# Nanobody design against L-fucose mutarotase from Chloroflexota

Target sequence: MRTYGLVINLNDDPKVISEYKKFHKSVWPKVKSDIIDSGITQMKIFIFEATLFMYLEASEDFDFSLLANASKETKEWNKLMSILQVPVSSVKPGEWWHQLEKVYDLKW

Starting nanobody, numbered sequentially along its chain: QVQLVESGGALVQPGGSLRLSCAASGFTISDGFVRWYRQAPGKEREWVAGMLNNDKYVSYEDSVKGRFTISRDDARNTVYLQMNSLKPEDTAVYYCNVLLDEDYWGQGTQVTVSS

Predicted complex (target, then binder):
């Protein structure tokens, strides 16, 4: 099992934050199945102010490149989310969610 | 009756400009996601531009960035797409969409970029 932490911001606007939460109360079924089919077994998104933190668990053969062949529905979902989201500063070109360094694991 | 009606599609030379309009009736666009899509012959419909909150939060397809601008006029209940530096590959039927609780689609307007 692999674990990941990722961070992104929302635009700091109450309308943006409320729309983000509204969409995630009922994620489109094809988006959800695409996530599962990629090898992600758990996904939890947390918010503090306008900052989002995502925790992932994935299979041992998971790689983020597997997400490149997303369905049309998932690509459209990501376009909608890109209206709401802002990459953290210092992300590399083409990076959206920034992958965080794991500094502790209880299983170490 | 709920309607979106696109207008402004035309034949234009490469490098030219057009402004598309999309007038909504029967509902108010102010709280929805407003979007433009396009479909070239024999291709799937593709995202062009989208916005939330009057020009403040926008996203564009990479191929139109810097050339196209989405906007809206809430007083006229209308969405716009300003298209500059048009190329032959921009030739398509352009569709307006508003996403509220459900999708609302227009009938489309033809844009042809050809010399």
């Amino acid at each position: 099992m692999r674990t990941y932490g990722l961070v992104i911001n929302l635009n700091d606007d109450p309308k943006v934050i409320s729309e983000y939460k509204k969409f995630h109360k009922s994620v489109w079924p094809k988006v959800k199945s695409d996530i599962i089919d990629s090898g992600i077994t758990q996904m939890k998104i947390f918010i503090f102010e306008a900052t989002l933190f995502m925790y992932l668990e994935a299979s041992e053969d998971f790689d983020f490149s597997l997400l490149a062949n997303a369905s049309k529905e998932t690509k459209e979902w990501n376009k909608l989310m890109s209206i709401l989201q802002v990459p953290v500063s210092s992300v590399k070109p083409g990076e959206w969610w920034h992958q965080l360094e794991k500094v502790y694991d209880l299983k170490w | 009756q709920v309607q979106l009606v696109e207008s402004g599609g035309a034949l234009v030379q490469p490098g030219g400009s057009l402004r598309l309009s999309c007038a909504a009736s029967g509902f108010t666009i102010s709280d929805g996601f407003v979007r433009w899509y396009r479909q070239a012959p024999g291709k799937e419909r593709e995202w062009v531009a989208g916005m939330l909150n009057n020009d403040k939060y926008v996203s564009y397809e990479d191929s139109v960035k810097g050339r196209f601008t989405i906007s809206r006029d809430d007083a006229r209940n209308t969405v716009y797409l300003q298209m500059n530096s048009l190329k032959p590959e921009d030739t398509a039927v352009y569709y307006c969409n508003v996403l509220l609780d459900e999708d609302y689609w227009g009938q489309g307007t033809q844009v042809t970029v050809s010399s």

All structures and binding outcomes here are computed predictions, with no affinity measurements behind them.

## 1. Y57L/V58Y

According to the prediction, Y57L/V58Y made the binder much worse at holding the target. In CDR2, Tyr57 had rested against the target's Asn11, Asp13 and Val16 and hydrogen-bonded to Asp13, while Val58 made no lasting contact. Leucine cannot supply that bond, but the mutant could not be placed reliably, and neither swap could be singled out.

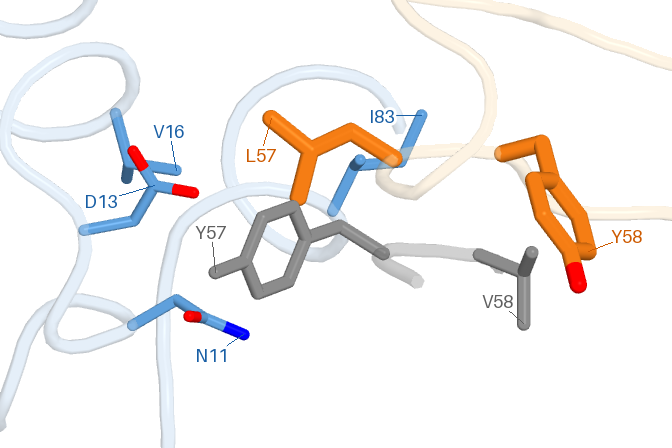
Y57L/V58Y near target Asn11, Asp13, Val16 and Ile83, with old side chains gray, new ones orange and target residues blue. Only one of the repeated predictions is pictured each time, with dashes for its possible hydrogen bonds; only those that persist from model to model count as bonds in the text.

## 2. I29V

With I29V, predicted recognition of the target improved, and this became the best design so far. Neither side chain at this CDR1 position kept contact with the target, although the binder's Leu52 newly reached target Val16. Any benefit from the smaller side chain was probably indirect, perhaps through the way the loops settled.

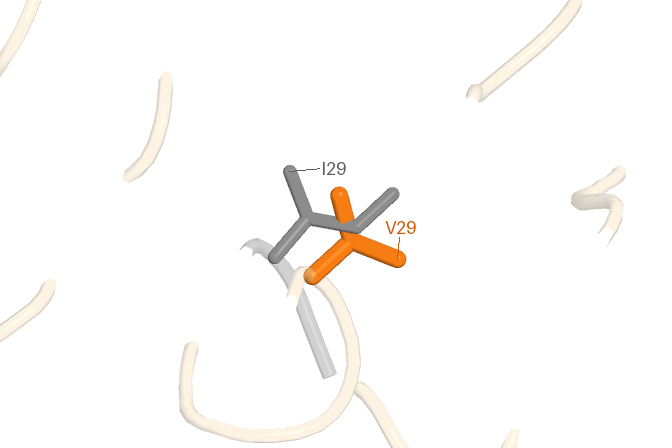
I29V, with no target residue close enough to be drawn.

## 3. F33S/S59N

For F33S/S59N, predicted affinity fell far below that of the best design so far. Phe33 in CDR1 had lain against the target's helical residues Glu19, Phe23, Leu80, Ile83 and Leu84. Ser59 in CDR2 had touched target Ile83 and hydrogen-bonded to Ser82. The mutant had no dependable binding geometry. Removing a ring from a largely hydrophobic patch was a plausible cause, though the swaps were not separated.

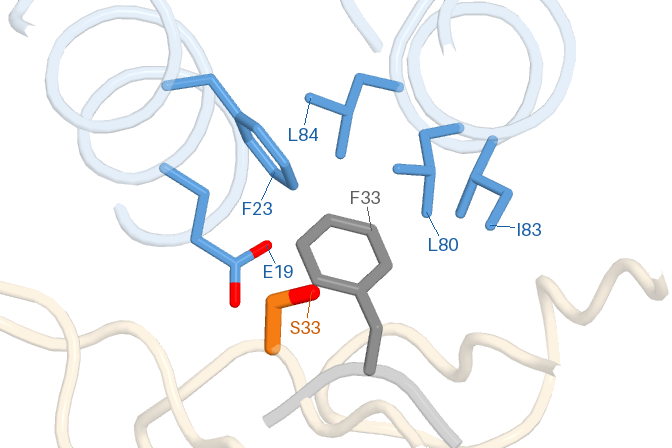
F33S near target Glu19, Phe23, Leu80, Ile83 and Leu84.

## 4. F33Y/V58T

Following F33Y/V58T, the binder was expected to bind much less tightly. The swaps added a hydroxyl to the ring facing target Phe23 and Leu80, and made position 58, which only grazed target Ile83, more polar. No convincing complex emerged, and the earlier contacts did not explain so large a loss from such modest changes.

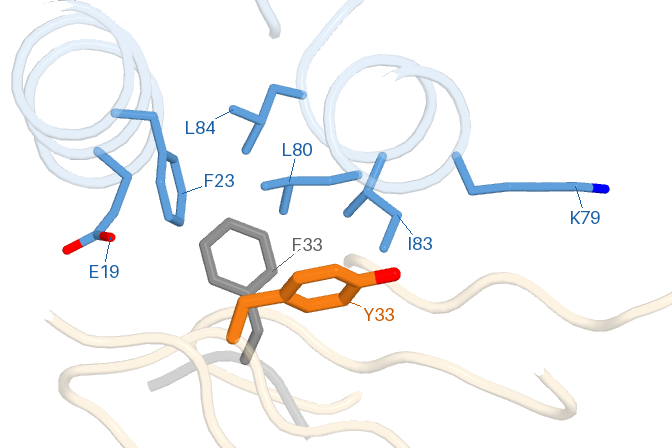
F33Y near target Glu19, Phe23, Lys79, Leu80, Ile83 and Leu84.

## 5. Y57M/L99M

The modelled interface after Y57M/L99M was plausibly far less stable. Tyr57 had contacted target Asn11, Val16 and Ile83 and hydrogen-bonded to Asp13, while Leu99 in CDR3 had met target Phe23 and Leu80. Flexible methionines may have fitted these surfaces poorly, and neither offered a hydroxyl, but the mutant's placement was too uncertain to tell.

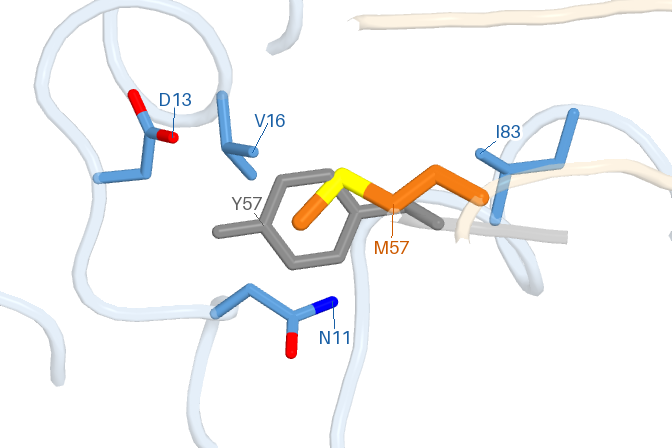
Y57M near target Asn11, Asp13, Val16 and Ile83.

## 6. F33Y/N53L

The prediction had F33Y/N53L holding the target much better, making it the best design so far. The binder shifted on the target. Tyr33 kept contact with target Phe23 and Leu80, reached the loop residue Trp28 and hydrogen-bonded to Glu76. In CDR2, Asn53 had only brushed target Lys15, whereas Leu53 lay along Lys15, Val16 and Glu19, probably using the nonpolar stems of the charged residues.

The binder's Leu52 traded target Val16 for Phe23 and Leu80, Trp47 took over from Tyr37 in resting against target Glu76, and Tyr57 lost its bond to target Asp13. Since F33Y also appeared in mutant 4, its value seemed to depend on the accompanying swap.

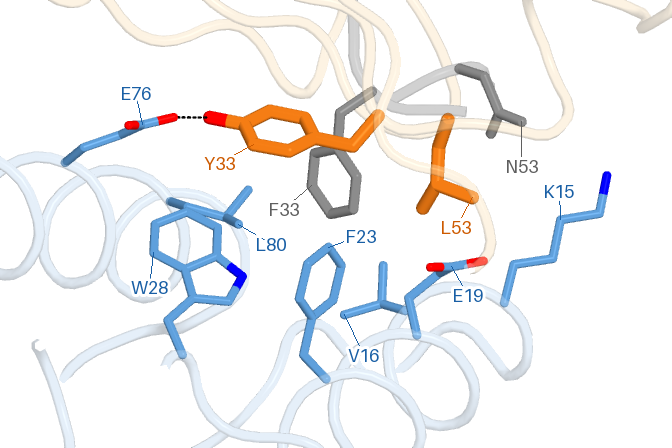
F33Y/N53L near target Lys15, Val16, Glu19, Phe23, Trp28, Glu76 and Leu80.

## 7. L99P

With L99P, predicted recognition of the target deteriorated. In the shifted arrangement, the binder's Leu99 had leaned on target Trp28, and proline made no sustained contact. Its short ring probably could not reach the indole, and may also have constrained CDR3.

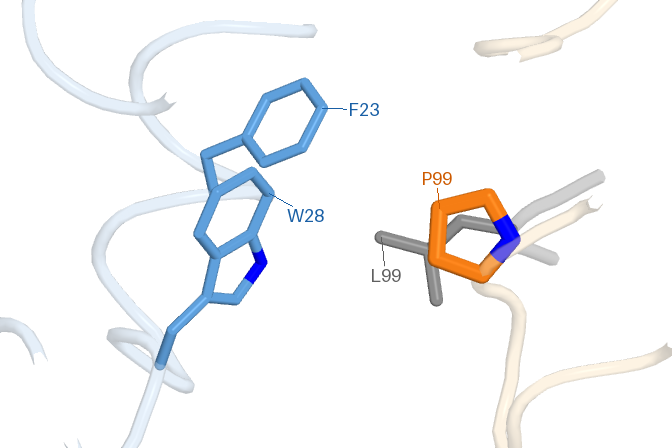
L99P near target Phe23 and Trp28.

## 8. S59G

For S59G, computed affinity dropped sharply relative to the best design so far. Ser59 had sat against target Lys79 and Ile83, while glycine merely skimmed Ile83. The binder's Leu52 also lost target Leu80, and a restored bond from Tyr57 to target Asp13 did not compensate. A side chain at 59 apparently helped seat CDR2 on this helix.

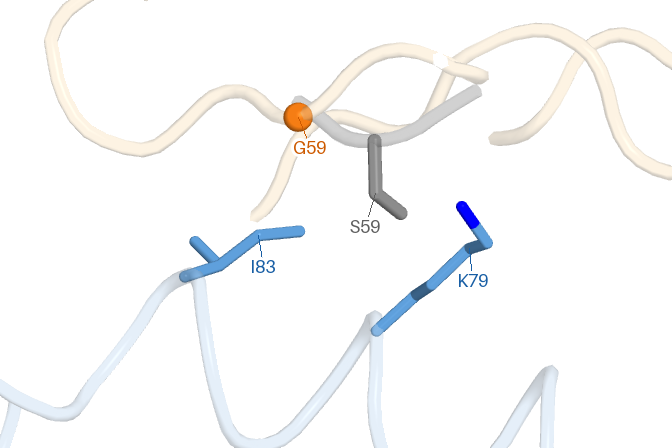
S59G near target Lys79 and Ile83.

## 9. Y33I/L53I

Following Y33I/L53I, the binder was predicted to bind far less tightly. Of the earlier target partners, Ile33 kept only Phe23, losing Trp28, Leu80 and the Glu76 bond, and Ile53 kept only Lys15. The binder's Leu52 also lost target Phe23, Leu80 and Leu84. Gains elsewhere, including a backbone hydrogen bond between binder Asp31 and target Lys15, fell short. Hydrophobicity alone seemed insufficient without the right reach and shape.

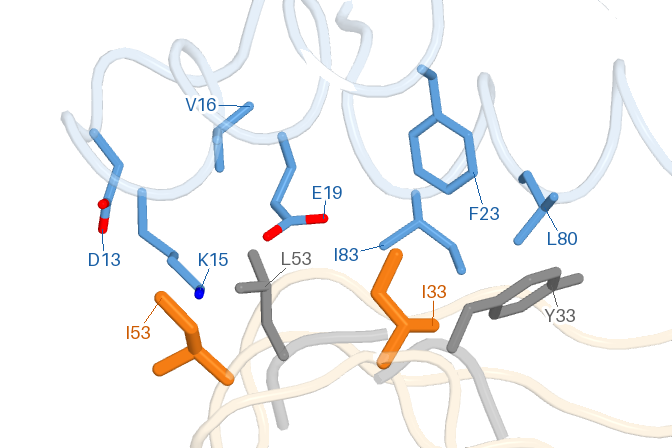
Y33I/L53I near target Asp13, Lys15, Val16, Glu19, Phe23, Leu80 and Ile83.

## 10. Y33N/L53V

After Y33N/L53V, the predicted interface was plausibly much less stable. Both side chains shrank, and no trustworthy arrangement was found. Asparagine probably could not both cover target Phe23 and reach Glu76, and valine offered less surface to target Lys15, Val16 and Glu19, though their separate effects were unknown.

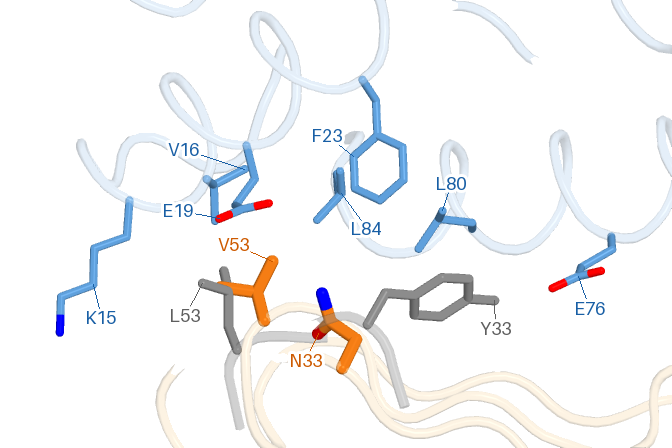
Y33N/L53V laid onto the earlier design's pose, near target Lys15, Val16, Glu19, Phe23, Glu76, Leu80 and Leu84.

## 11. D103E

According to the prediction, D103E left the binder about as good at holding the target as before. This CDR3 position made no persistent target contact with either residue, so lengthening the side chain while keeping its charge presumably mattered little. The best design so far kept Asp103.

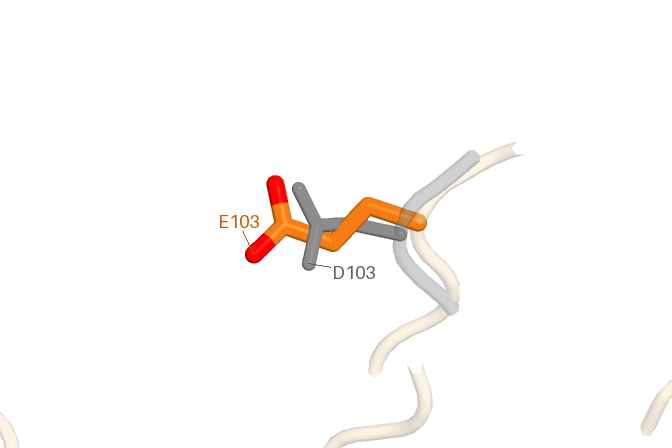
D103E, with no target residue near enough to be shown.

## 12. Y33R/S59G

With Y33R/S59G, modelled recognition deteriorated severely, and the binder could not be positioned with confidence. Arginine might have paired with target Glu76, but it put a charge where Tyr33 had met target Phe23, Trp28 and Leu80. Glycine removed the side chain facing target Lys79 and Ile83. Because S59G alone had already been very costly, arginine's share remained unclear.

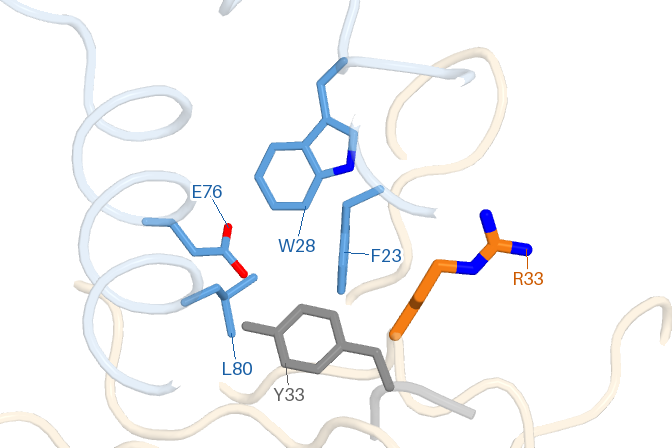
Y33R near target Phe23, Trp28, Glu76 and Leu80.

## 13. Y57R

For Y57R, predicted affinity fell steeply against the best design so far. Tyr57 had covered target Val16, Ile83 and Leu84; arginine kept Val16 and Ile83 but exchanged Leu84 for Asn11. The binder's Leu53 also came away from target Lys15, Val16 and Glu19. A flexible, charged side chain probably suited this nonpolar patch poorly and unsettled the rest of CDR2.

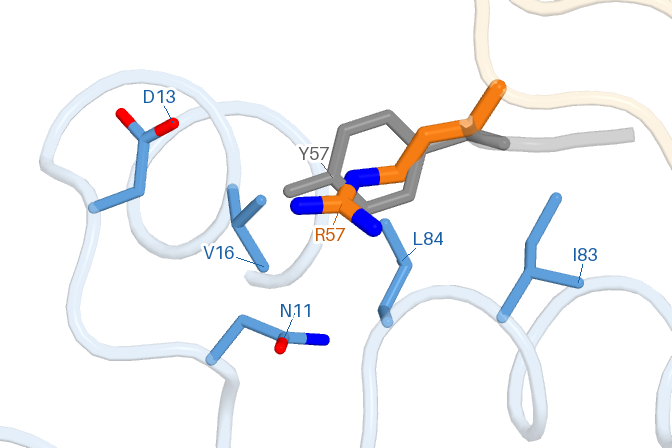
Y57R near target Asn11, Asp13, Val16, Ile83 and Leu84.

## 14. V58T/S59V

Following V58T/S59V, the binder was expected to bind more tightly, and it became the best design so far. Thr58 grazed target Ile83 just as valine had. Val59 kept serine's target partners, Lys79 and Ile83, but offered them more nonpolar surface. The binder's Tyr57 gained a hydrogen bond to target Asn11, while framework Tyr37 lost its bond to target Glu76.

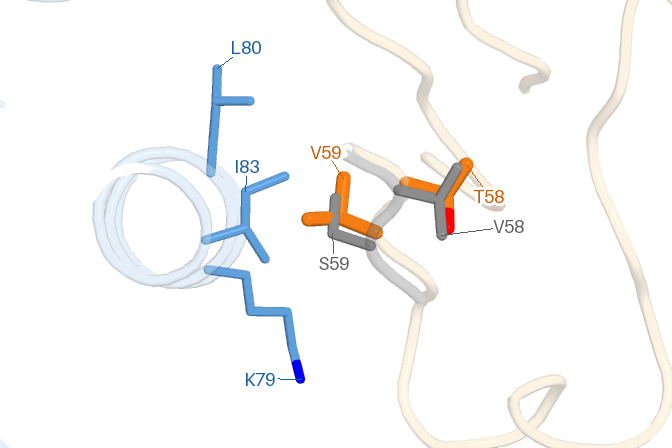
V58T/S59V near target Lys79, Leu80 and Ile83.

## 15. V59S

The computed interface after V59S was plausibly less stable. Serine still touched target Lys79 and Ile83, but the bond from binder Tyr57 to target Asn11 disappeared. Because Thr58 stayed in place, this reversal isolated a contribution from Val59, probably a snugger hydrophobic fit that also helped position Tyr57.

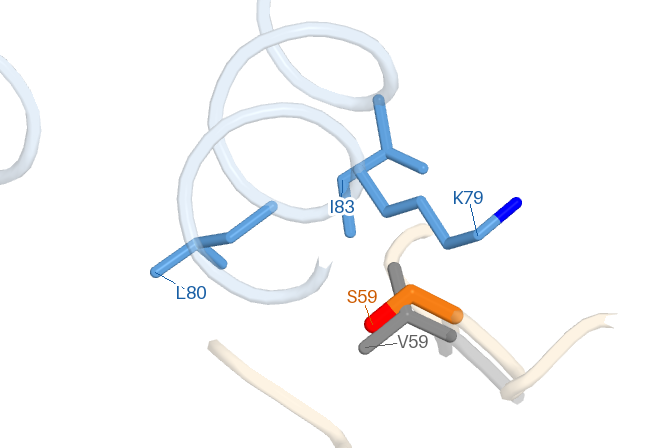
V59S near target Lys79, Leu80 and Ile83.

## 16. Y33F

By the prediction, Y33F made the binder much worse at holding the target. Phenylalanine kept the ring contacts with target Phe23, Trp28 and Leu80 but could not hydrogen-bond to Glu76. The binder's Tyr37 bonded to Glu76 instead, and Tyr57 lost its bond to target Asn11. This isolated the Tyr33 hydroxyl as important in this design, presumably as an anchor.

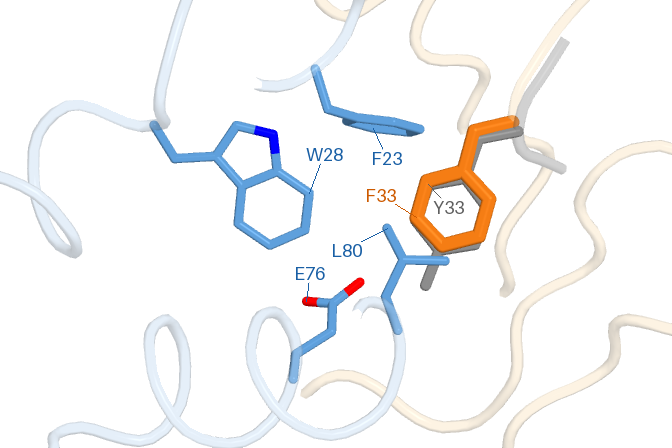
Y33F near target Phe23, Trp28, Glu76 and Leu80.

## The final design

Mutant 14 was the best overall, carrying I29V/F33Y/N53L/V58T/S59V. It had a confidently modelled interface and was predicted to bind far better than the starting nanobody.

Final sequence: QVQLVESGGALVQPGGSLRLSCAASGFTVSDGYVRWYRQAPGKEREWVAGMLLNDKYTVYEDSVKGRFTISRDDARNTVYLQMNSLKPEDTAVYYCNVLLDEDYWGQGTQVTVSS

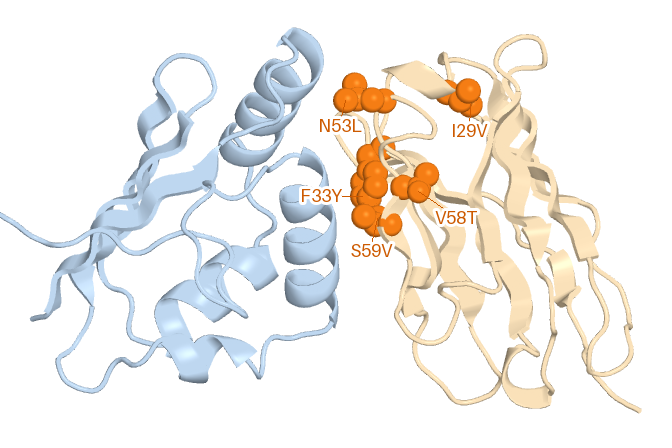
The whole final complex, with the target pale blue, the binder pale orange and side chains that differ from the start as orange spheres.

## What this target wants from a binder

The predictions favored shaped hydrophobic side chains over the target's helices, held by polar anchors. Binder position 33 did best as tyrosine, with its ring against target Phe23, Trp28 and Leu80 and its hydroxyl on Glu76. That advantage emerged alongside Leu53, which covered target Lys15, Val16 and Glu19.

The binder's Tyr57 suited target Val16, Ile83 and Leu84 while bonding to Asn11, and every mutant replacing it fared much worse. Facing target Lys79 and Ile83, binder position 59 favored valine over serine, and serine over glycine. The binder's Leu99 supplied the reach to target Trp28, and Val29 seemed to help indirectly. Thr58 was never tested alone.

Several binder residues supported the final interface without being varied. Leu52 lay against target Glu19, Phe23, Leu80 and Leu84. Arg35 formed a salt bridge with target Glu76, framework Trp47 hydrogen-bonded to the same residue, and framework Asp62 paired with target Lys79.

In this binding arrangement, the predictions argued against removing the hydroxyl at binder position 33, or placing arginine at 57, glycine at 59 or proline at 99. They also disfavored replacing Tyr33 and Leu53 together with shorter or beta-branched side chains.